Side-chain changes in a minibinder against a LUD domain-containing protein

The target was a LUD domain-containing protein from Acidihalobacter: MTDARRAIIARLRASLGDADIRRPAVEQRLNTAPRGPTPAVGEDLVAAFTTRVEAAAASMVRIRDGAGVVAEVLDYLAQRELPQRLLLADDPWLRKLPWPTSLRVDIGAAAPDHLAGLTRAYAGIAETGSLALLSGLATPTGANFLPDHYLCLLRTEDIVRHLEDLWARLRTESIAMPRALNLITGPSRTGDVEQTIQLGAHGPRSVRIILLDGCDRSA

The starting minibinder had the sequence: MDDDREVFERMMRVMQTAIEVIREDPKFEQITIKFTRDEDGNSYLRIYYREDGEVYEYEFPLLDVNS

Structure prediction before any mutation:
């Protein structure tokens, strides 16, 4: 078997090295992504996303409101006998949740002693079960430093069908260029802390997706 | 501003291409793809994938802009 690493490199260089020819085709695909999903398609997206997430050995729970999010985090920490300490993304929505005083919530840069963290994904991609994370407000330290126990809030209205729909959303929302964009599909069973600190994170060792229904939220 | 937008568009095209290439091979599971920029403005694609229970990392400089 050819070295998988070398095969990936060869395929990427073949695709990117012919940029003039590939650029028109890539832009055509990016510009023709389907638009206007219906409510029925919305539930189809949740089901498709859930199927892919479970296939990737991540765990998921579906919650209806912010109090449920807090309860899920507390249950996760208790069931795993983790410290009542959480690294929280600097995200206004997450910050205003009713966190109890029994939980130490830290906001800002991750440290090696942060065992669990909570962020909000920018999007979920139904076709792959992937989470899209942008550096900045949605992640505690940017995309390179995720705790071993990673909890991720994803709103159902932020699930898109295809990767192309993610790109369309980024353009439509005029999102400033992030220092990092991560696409995470499932947990990594092996972490390299040295690589995580210097060159970026592989992926968390445990992923819990907290899927929040968006229809009836008022906060 | 215009330079950031051009890099942003390139990031999207590169990540799209990388994912399409990787998805054509079913042996690549639990893949994380990262696009990052360093403080000198160099752009990198980092691919983490699992094969036979081991995690591998590859870093691919884009277009050799600073080689």
């Amino acid at each position: 078997m050819t070295d998988a690493r070398r095969a990936i490199i060869a395929r990427l260089r073949a695709s990117l090295g012919d940029a003039d020819i590939r650029r028109p085709a890539v832009e055509q695909r990016l510009n023709t992504a389907p638009r206007g999903p219906t409510p029925a398609v919305g539930e189809d997206l949740v089901a498709a996303f859930t199927t892919r997430v479970e296939a990737a050995a991540a765990s998921m729970v579906r919650i209806r409101d912010g109090a449920g999010v807090v309860a899920e985090v507390l249950d996760y920490l208790a069931q795993r006998e983790l410290p009542q300490r959480l690294l929280l993304a600097d995200d206004p929505w997450l910050r205003k949740l009713p966190w109890p005083t029994s939980l130490r919530v830290d906001i800002g840069a991750a440290a090696p002693d942060h065992l669990a963290g909570l962020t909000r994904a920018y999007a979920g991609i139904a076709e792959t079960g992937s989470l899209a994370l942008l550096s900045g407000l949605a992640t505690p330290t940017g995309a390179n430093f995720l705790p071993d126990h990673y909890l991720c809030l994803l709103r159902t209205e932020d699930i898109v069908r295809h990767l192309e729909d993610l790109w369309a959303r980024l353009r439509t929302e005029s999102i400033a260029m992030p220092r990092a964009l991560n696409l995470i599909t499932g947990p990594s069973r092996t972490g390299d802390v040295e690589q995580t600190i210097q060159l970026g994170a592989h992926g968390p060792r445990s992923v819990r997706i907290i899927l929040l229904d968006g229809c009836d939220r008022s906060a | 501003m215009d330079d950031d937008r051009e890099v942003f568009e390139r990031m999207m095209r590169v990540m799209q291409t990388a994912i399409e290439v990787i998805r054509e091979d079913p042996k690549f599971e639990q893949i994380t793809i990262k696009f990052t920029r360093d403080e000198d403005g160099n752009s990198y694609l980092r691919i983490y994938y699992r094969e036979d229970g081991e995690v591998y990392e590859y870093e691919f400089p884009l277009l050799d802009v600073n080689s």

All structures and binding effects described here were inferred by computation rather than measured.

The first candidate changed the binder by Glu20→Ala and Ile31→His. Helical Glu20 had lain near target Glu164, while Ile31, in the first strand, paired its backbone with target Thr185. Predicted binding improved greatly, and the candidate became the incumbent, the basis for further changes. In a shifted pose, His31 added packing and a hydrogen bond to that threonine, while Ala20 made no stable contact. Relief of repulsion between the glutamates, the new histidine contacts or both may have helped.

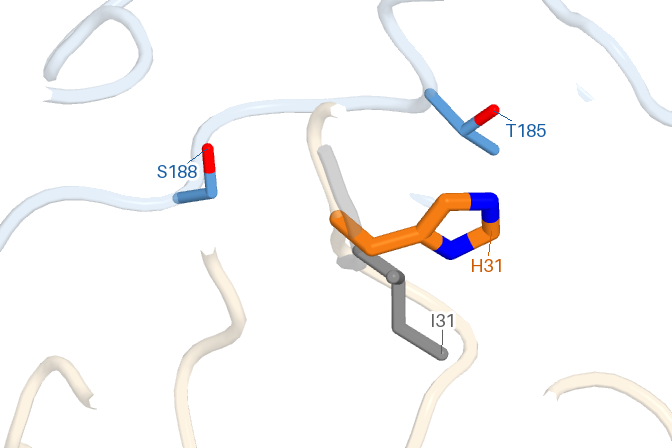
Ile31→His beside target Thr185 and Ser188, with the old side chain gray, the new one orange and target residues blue. Each close-up shows one of several predicted models, with close polar atoms joined by dashes; the text goes by what most predictions agree on, which may be fewer bonds.

The second candidate combined Glu9→Leu, Arg13→Lys, Leu45→Ile and Phe60→Ile. Glu9 had formed a salt bridge with target Arg171, Arg13 touched target Arg22 and Leu30, and Leu45 and Phe60 shared target Leu16. This variant was predicted to bind worse and was discarded. The salt bridge vanished and the new residues at most grazed the target, suggesting losses of both charge pairing and nonpolar contact.

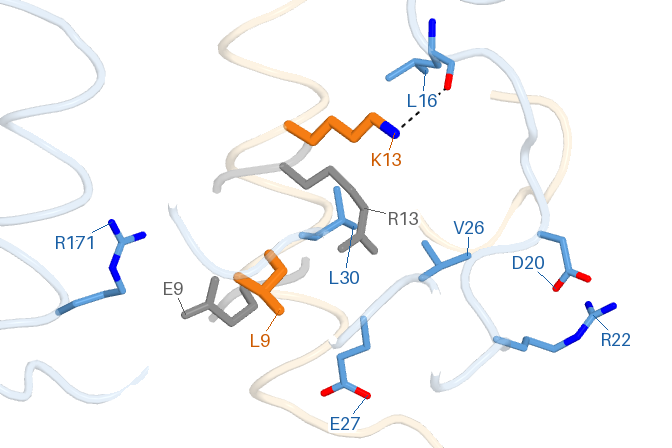
Arg13→Lys and Glu9→Leu with target Leu16, Arg22, Leu30 and Arg171.

Next came Arg10→Asp, Met11→Ile, Val21→Thr and Leu62→Gln. Met11 had rested on target Met177 and Leu181, and Val21 on target Arg11 and Leu12; the others made little or no contact. Per the model, affinity probably did not change, and the incumbent stayed. The pose moved, with Ile11 keeping only the methionine contact and Thr21 brushing target Leu30. Rearrangement may have offset the lost packing.

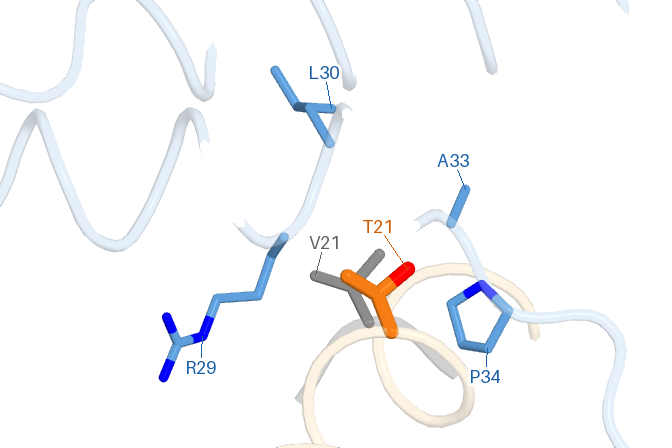
Val21→Thr near target Arg29 and Leu30, with the old binder superimposed on the new pose.

The fourth candidate carried Val14→Trp, His31→Tyr, Lys34→His and Glu57→Asp. His31 and Lys34 had engaged target Thr185 and Asn182, while the other two only skimmed the surface. Computed binding held, and nothing was adopted. Trp14 settled on target Leu16, and His34 hydrogen-bonded to target Asn182. Tyr31 preserved the backbone pairing and packing without histidine's extra hydrogen bond, so that bond may have been dispensable.

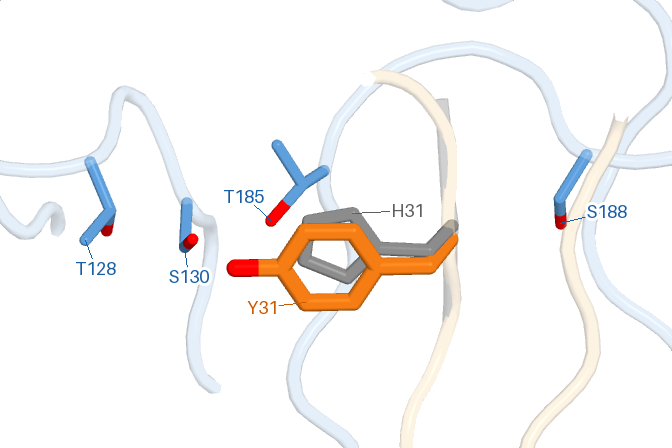
His31→Tyr with target Thr128, Ser130, Thr185 and Ser188.

His31→Leu and Lys34→Val again altered the residues facing target Thr185 and Asn182. This variant was predicted to bind far worse and was dropped. No reliable pose emerged, so contacts could not explain the result, although this stretch of strand may prefer side chains with polar groups.

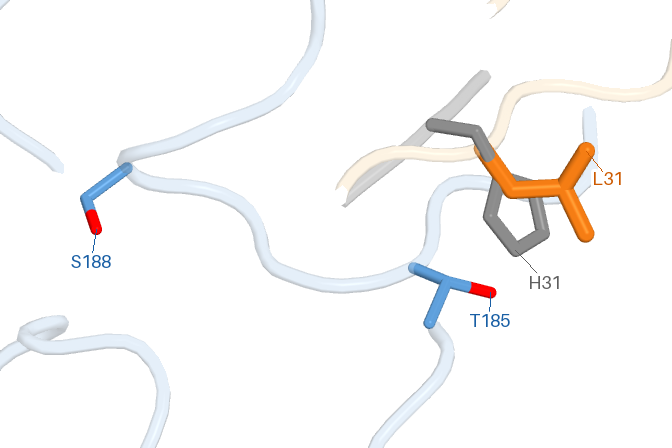
His31→Leu with target Thr185 and Ser188.

In the sixth candidate, Asp38→Tyr and Tyr48→Trp replaced an aspartate grazing target Arg179 and a tyrosine lying against target Ala201 and His202. Per the model, affinity was probably unaltered, and neither change was kept. Tyr38 had no lasting contact and Trp48 only brushed target Ser188, suggesting that the original contacts contributed little.

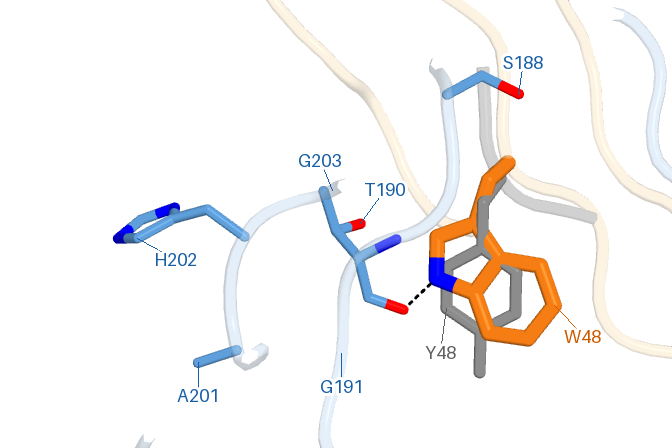
Tyr48→Trp with target Ser188, Ala201 and His202.

The seventh candidate introduced Phe8→Arg, Asp25→His, Glu29→Lys and Tyr58→Asp. Phe8 had touched target Leu170, Arg171 and Met177, Asp25 target Ile8, and Tyr58 target Arg5 and Ile9; Glu29 was peripheral. Predicted binding improved, and this candidate became the incumbent. Arg8 retained the methionine contact, positions 25 and 29 kept their neighbours, and Asp58 formed a salt bridge with target Arg5. That charge pair was a plausible contributor, though it was not tested alone.

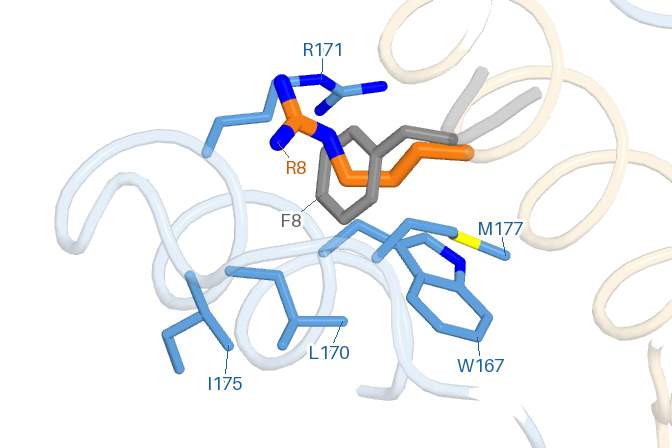
Phe8→Arg with target Leu170, Arg171 and Met177.

Phe35→Ile and Arg37→Glu then replaced two first-strand residues that lay against target Met177 and paired with the backbones of target Leu181 and Arg179, respectively. The variant was expected to bind far worse and was rejected. Ile35 kept only its backbone pairing, and Glu37 scarcely reached the target. Uncovering the methionine and shortening the strand pairing could both have been costly.

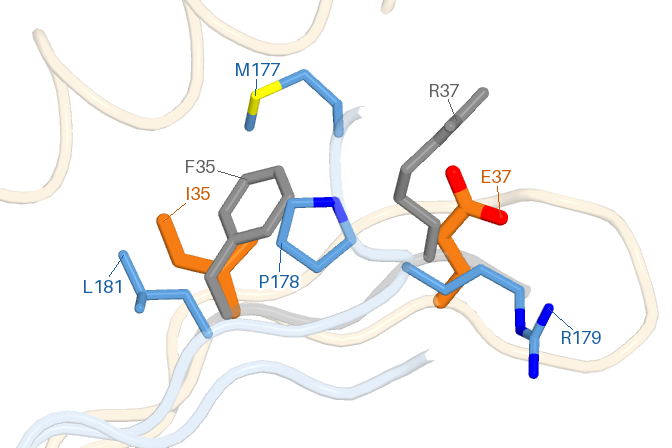
Phe35→Ile and Arg37→Glu with target Met177, Arg179 and Leu181.

The ninth candidate changed the same two neighbours of target Met177 by Phe35→Met and Arg37→Tyr. Per the model, this probably lowered affinity greatly, so the incumbent remained. Both backbone pairings survived, but neither side chain reached the methionine, and binder Gln16 lost its hydrogen bonds to target Glu164 and Trp167. Strand pairing alone was apparently insufficient.

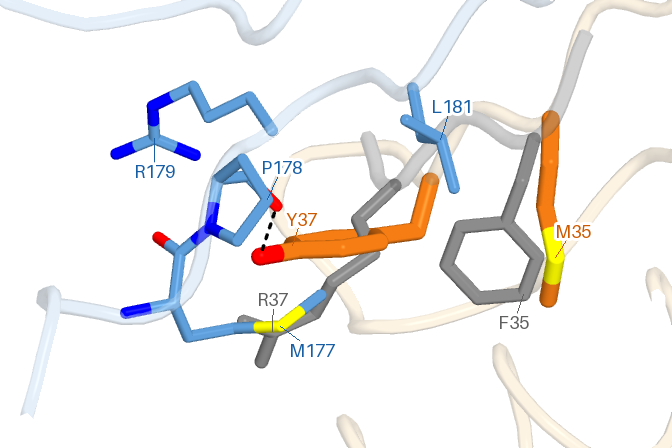
Phe35→Met and Arg37→Tyr with target Met177, Arg179 and Leu181.

Arg23→Tyr and Asp58→Glu altered the binder's salt-bridge partners for target Glu127 and Arg5, respectively. Modelled binding worsened sharply, and the pair was discarded. Glu58 maintained its bridge, whereas Tyr23 touched only target Thr128. Losing the positive charge opposite target Glu127 was therefore the likelier cause.

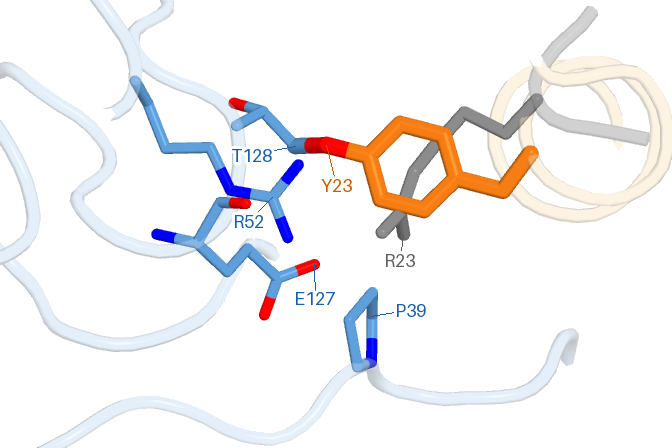
Arg23→Tyr with target Arg52, Glu127 and Thr128.

The eleventh candidate comprised Met12→Leu, Gln30→Met, Leu45→Val and Tyr49→Gly. Met12 had spanned target Trp167, Leu170 and Arg171, Gln30 and Tyr49 hydrogen-bonded to target Ala56 and Arg5, and Leu45 grazed target Leu16. The variant was predicted to bind far worse and was not retained. The pose shifted, both hydrogen bonds and the Glu9 salt bridge disappeared, and Leu12 reached only the tryptophan. Glycine may also have destabilized the binder's second strand.

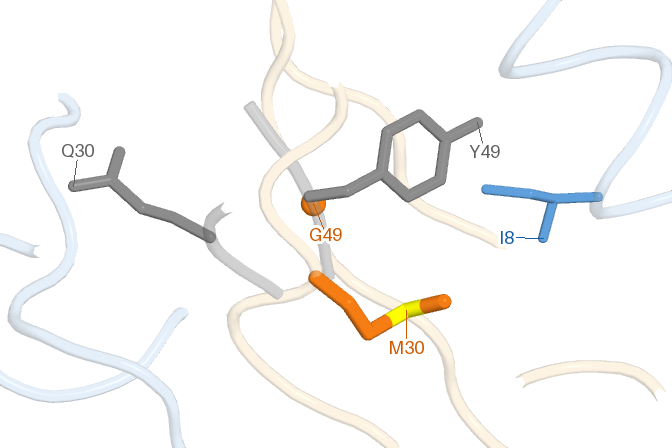
Gln30→Met and Tyr49→Gly with target Ile8, the old binder being superimposed on the new pose.

Met12→Glu, Gln30→Ser, Lys34→Gln and Val55→Phe followed. Met12 and Gln30 had the contacts just described, Lys34 lay on target Asn182, and Val55 on the target's Ser188–Thr190 loop. Per the model, these changes probably boosted affinity, and all four passed into the incumbent. Glu12 stayed against target Trp167 and took over from binder Glu9 in bridging to target Arg171. Ser30 kept the hydrogen bond to the backbone of target Ala56, Gln34 gained one to the asparagine, and Phe55 remained on the loop. Better-matched polar contacts may explain the joint gain.

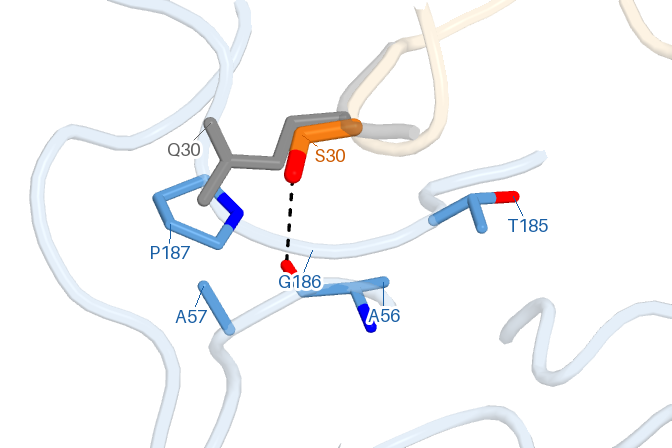
Gln30→Ser with target Ala56, Gly186 and Pro187.

The thirteenth candidate joined Ile33→Tyr with Arg50→Val. Ile33 had paired with the backbone of target Leu183, and Arg50 touched target Ser188. Predicted binding worsened greatly, leaving the incumbent in place. The pairing persisted and Val50 extended its contact along the target loop, but binder Ile19 and Arg23 left target Thr128. The bulky tyrosine may have displaced the binder's helix.

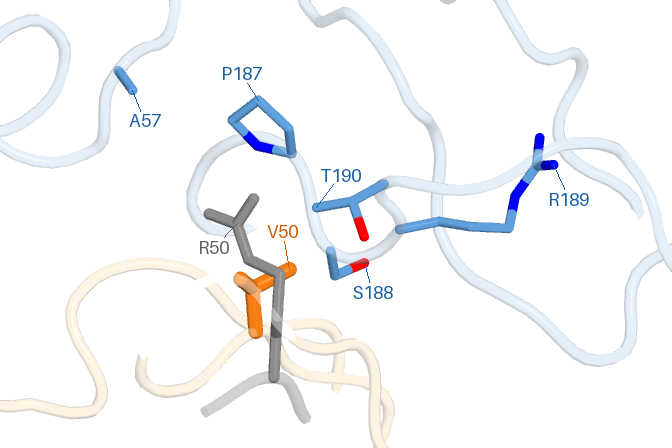
Arg50→Val with target Ser188, Arg189 and Thr190.

Val21→Ala, Phe28→Leu, Ser30→Gly and Thr32→Ile came next. Val21 and Phe28 had leaned on the target's N-terminal helix, while Ser30 and Thr32 hydrogen-bonded to target Ala56 and Ser188. The variant was expected to bind about equally and was not adopted. Both bonds were lost and contact with that helix thinned, though Ile32 still touched target Ile184. New packing elsewhere, including binder Met11 on target Trp167, may have compensated.

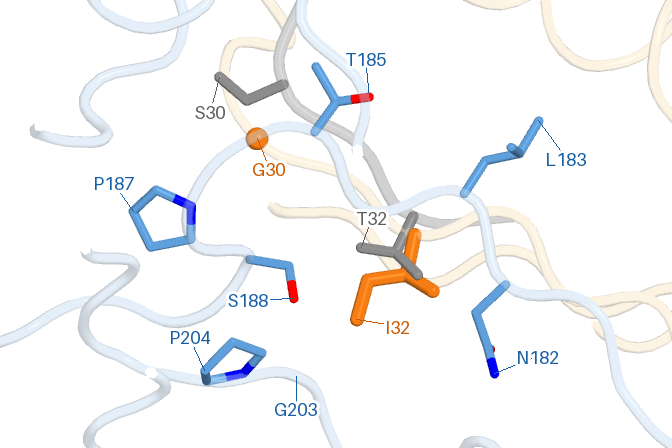
Thr32→Ile and Ser30→Gly with target Thr185, Pro187 and Ser188.

The fifteenth candidate contained Arg8→Ile, Glu12→Leu, Ile33→Leu and Ile47→Leu. Arg8 had hydrogen-bonded to the backbone of target Ile175, and the others engaged target Arg171, Leu183 and Leu12, respectively. Per the model, affinity probably fell, and the set was dropped. The binder's Ile8 and Leu12 kept their packing but lost the hydrogen bond and salt bridge, which plausibly contributed. Leu33 stayed paired, while Leu47 made only glancing contact.

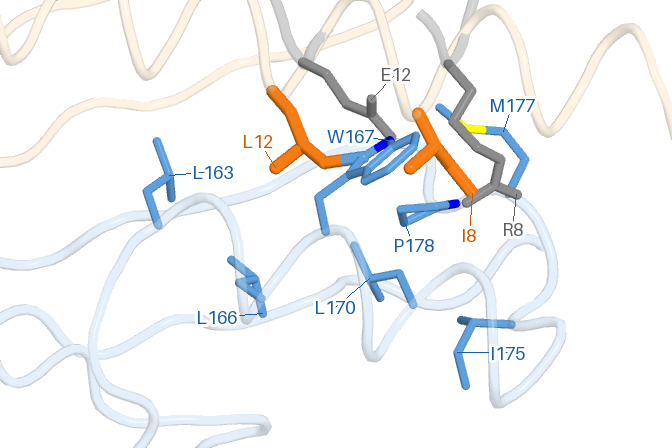
Arg8→Ile and Glu12→Leu with target Trp167, Ile175 and Met177.

Ile22→Phe and Ile33→Tyr enlarged a helical residue without stable target contact and the strand partner of target Leu183. Computed binding worsened greatly, and neither was kept. Phe22 reached target Ile8 and Tyr33 packed against its partner, yet binder Ile19 and Arg23 again left target Thr128. The recurrence suggested crowding by Tyr33, although that change was never isolated.

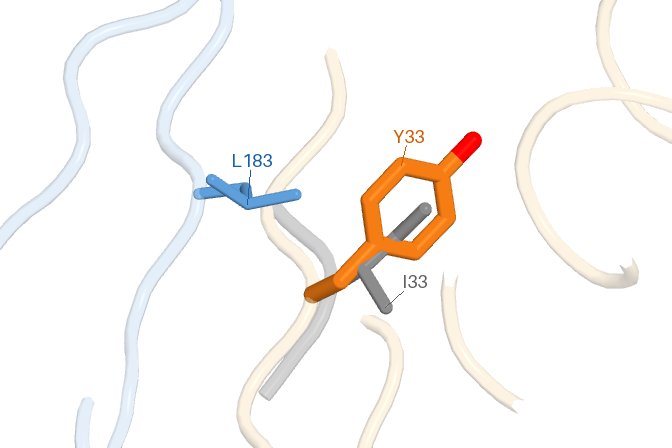
Ile33→Tyr with target Leu183.

The seventeenth candidate brought Ile19→Leu, Tyr49→Asn, Arg50→Leu and Phe55→Tyr. Ile19 had touched target Thr128, Tyr49 target Arg5, and the other two target Ser188. This variant was predicted to bind about equally, so the incumbent stood. Asn49 preserved the hydrogen bond to the arginine without the packing, and the other three broadened their contacts. Gains and losses may have balanced.

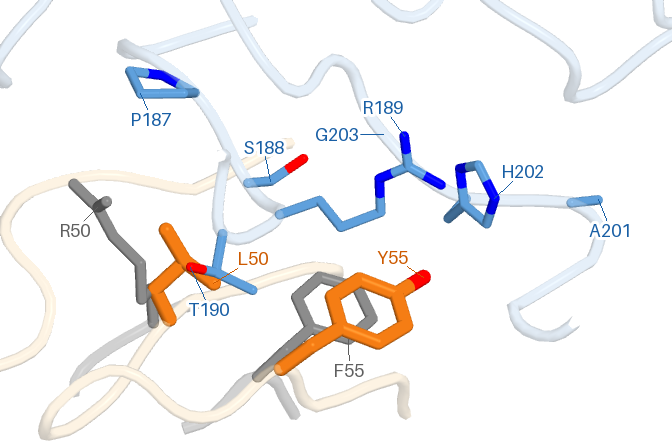
Phe55→Tyr and Arg50→Leu with target Ser188, Arg189, Thr190 and His202.

The best design was thus the twelfth candidate, predicted with a confident interface to bind far better than the start. It carried Phe8→Arg, Met12→Glu, Glu20→Ala, Asp25→His, Glu29→Lys, Gln30→Ser, Ile31→His, Lys34→Gln, Val55→Phe and Tyr58→Asp.

Its sequence was: MDDDREVRERMERVMQTAIAVIREHPKFKSHTIQFTRDEDGNSYLRIYYREDGEFYEDEFPLLDVNS

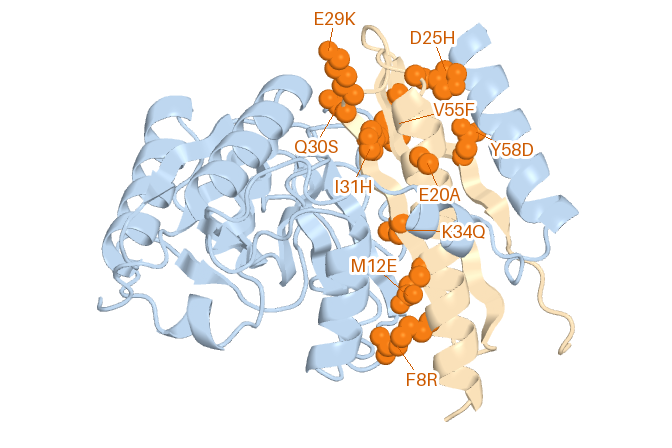
The final complex, with the target pale blue, the binder pale orange and side chains differing from the start as orange spheres.

Because changes came in groups, preferences at single positions remained inferences. The predictions favored a binder strand, residues 31 to 37, paired with target Arg179 to Thr185. It fared best with a polar ring at 31, isoleucine at 33, a polar residue at 34, Phe35 against target Met177, and Arg37 retained. Nonpolar Met11 and Met15 covered target Leu181, while Phe60 covered target Leu12 and Leu16. Around this core, the predictions favored complementary charges: Glu12 opposite target Arg171, Arg23 opposite target Glu127, Asp58 opposite target Arg5, and no acid at 20 near target Glu164. They tolerated variation at binder positions 14, 21, 38 and 48, but disfavored combinations that put tyrosine at 33, made both 31 and 34 aliphatic, replaced Phe35 and Arg37, or traded a salt bridge for an uncharged side chain.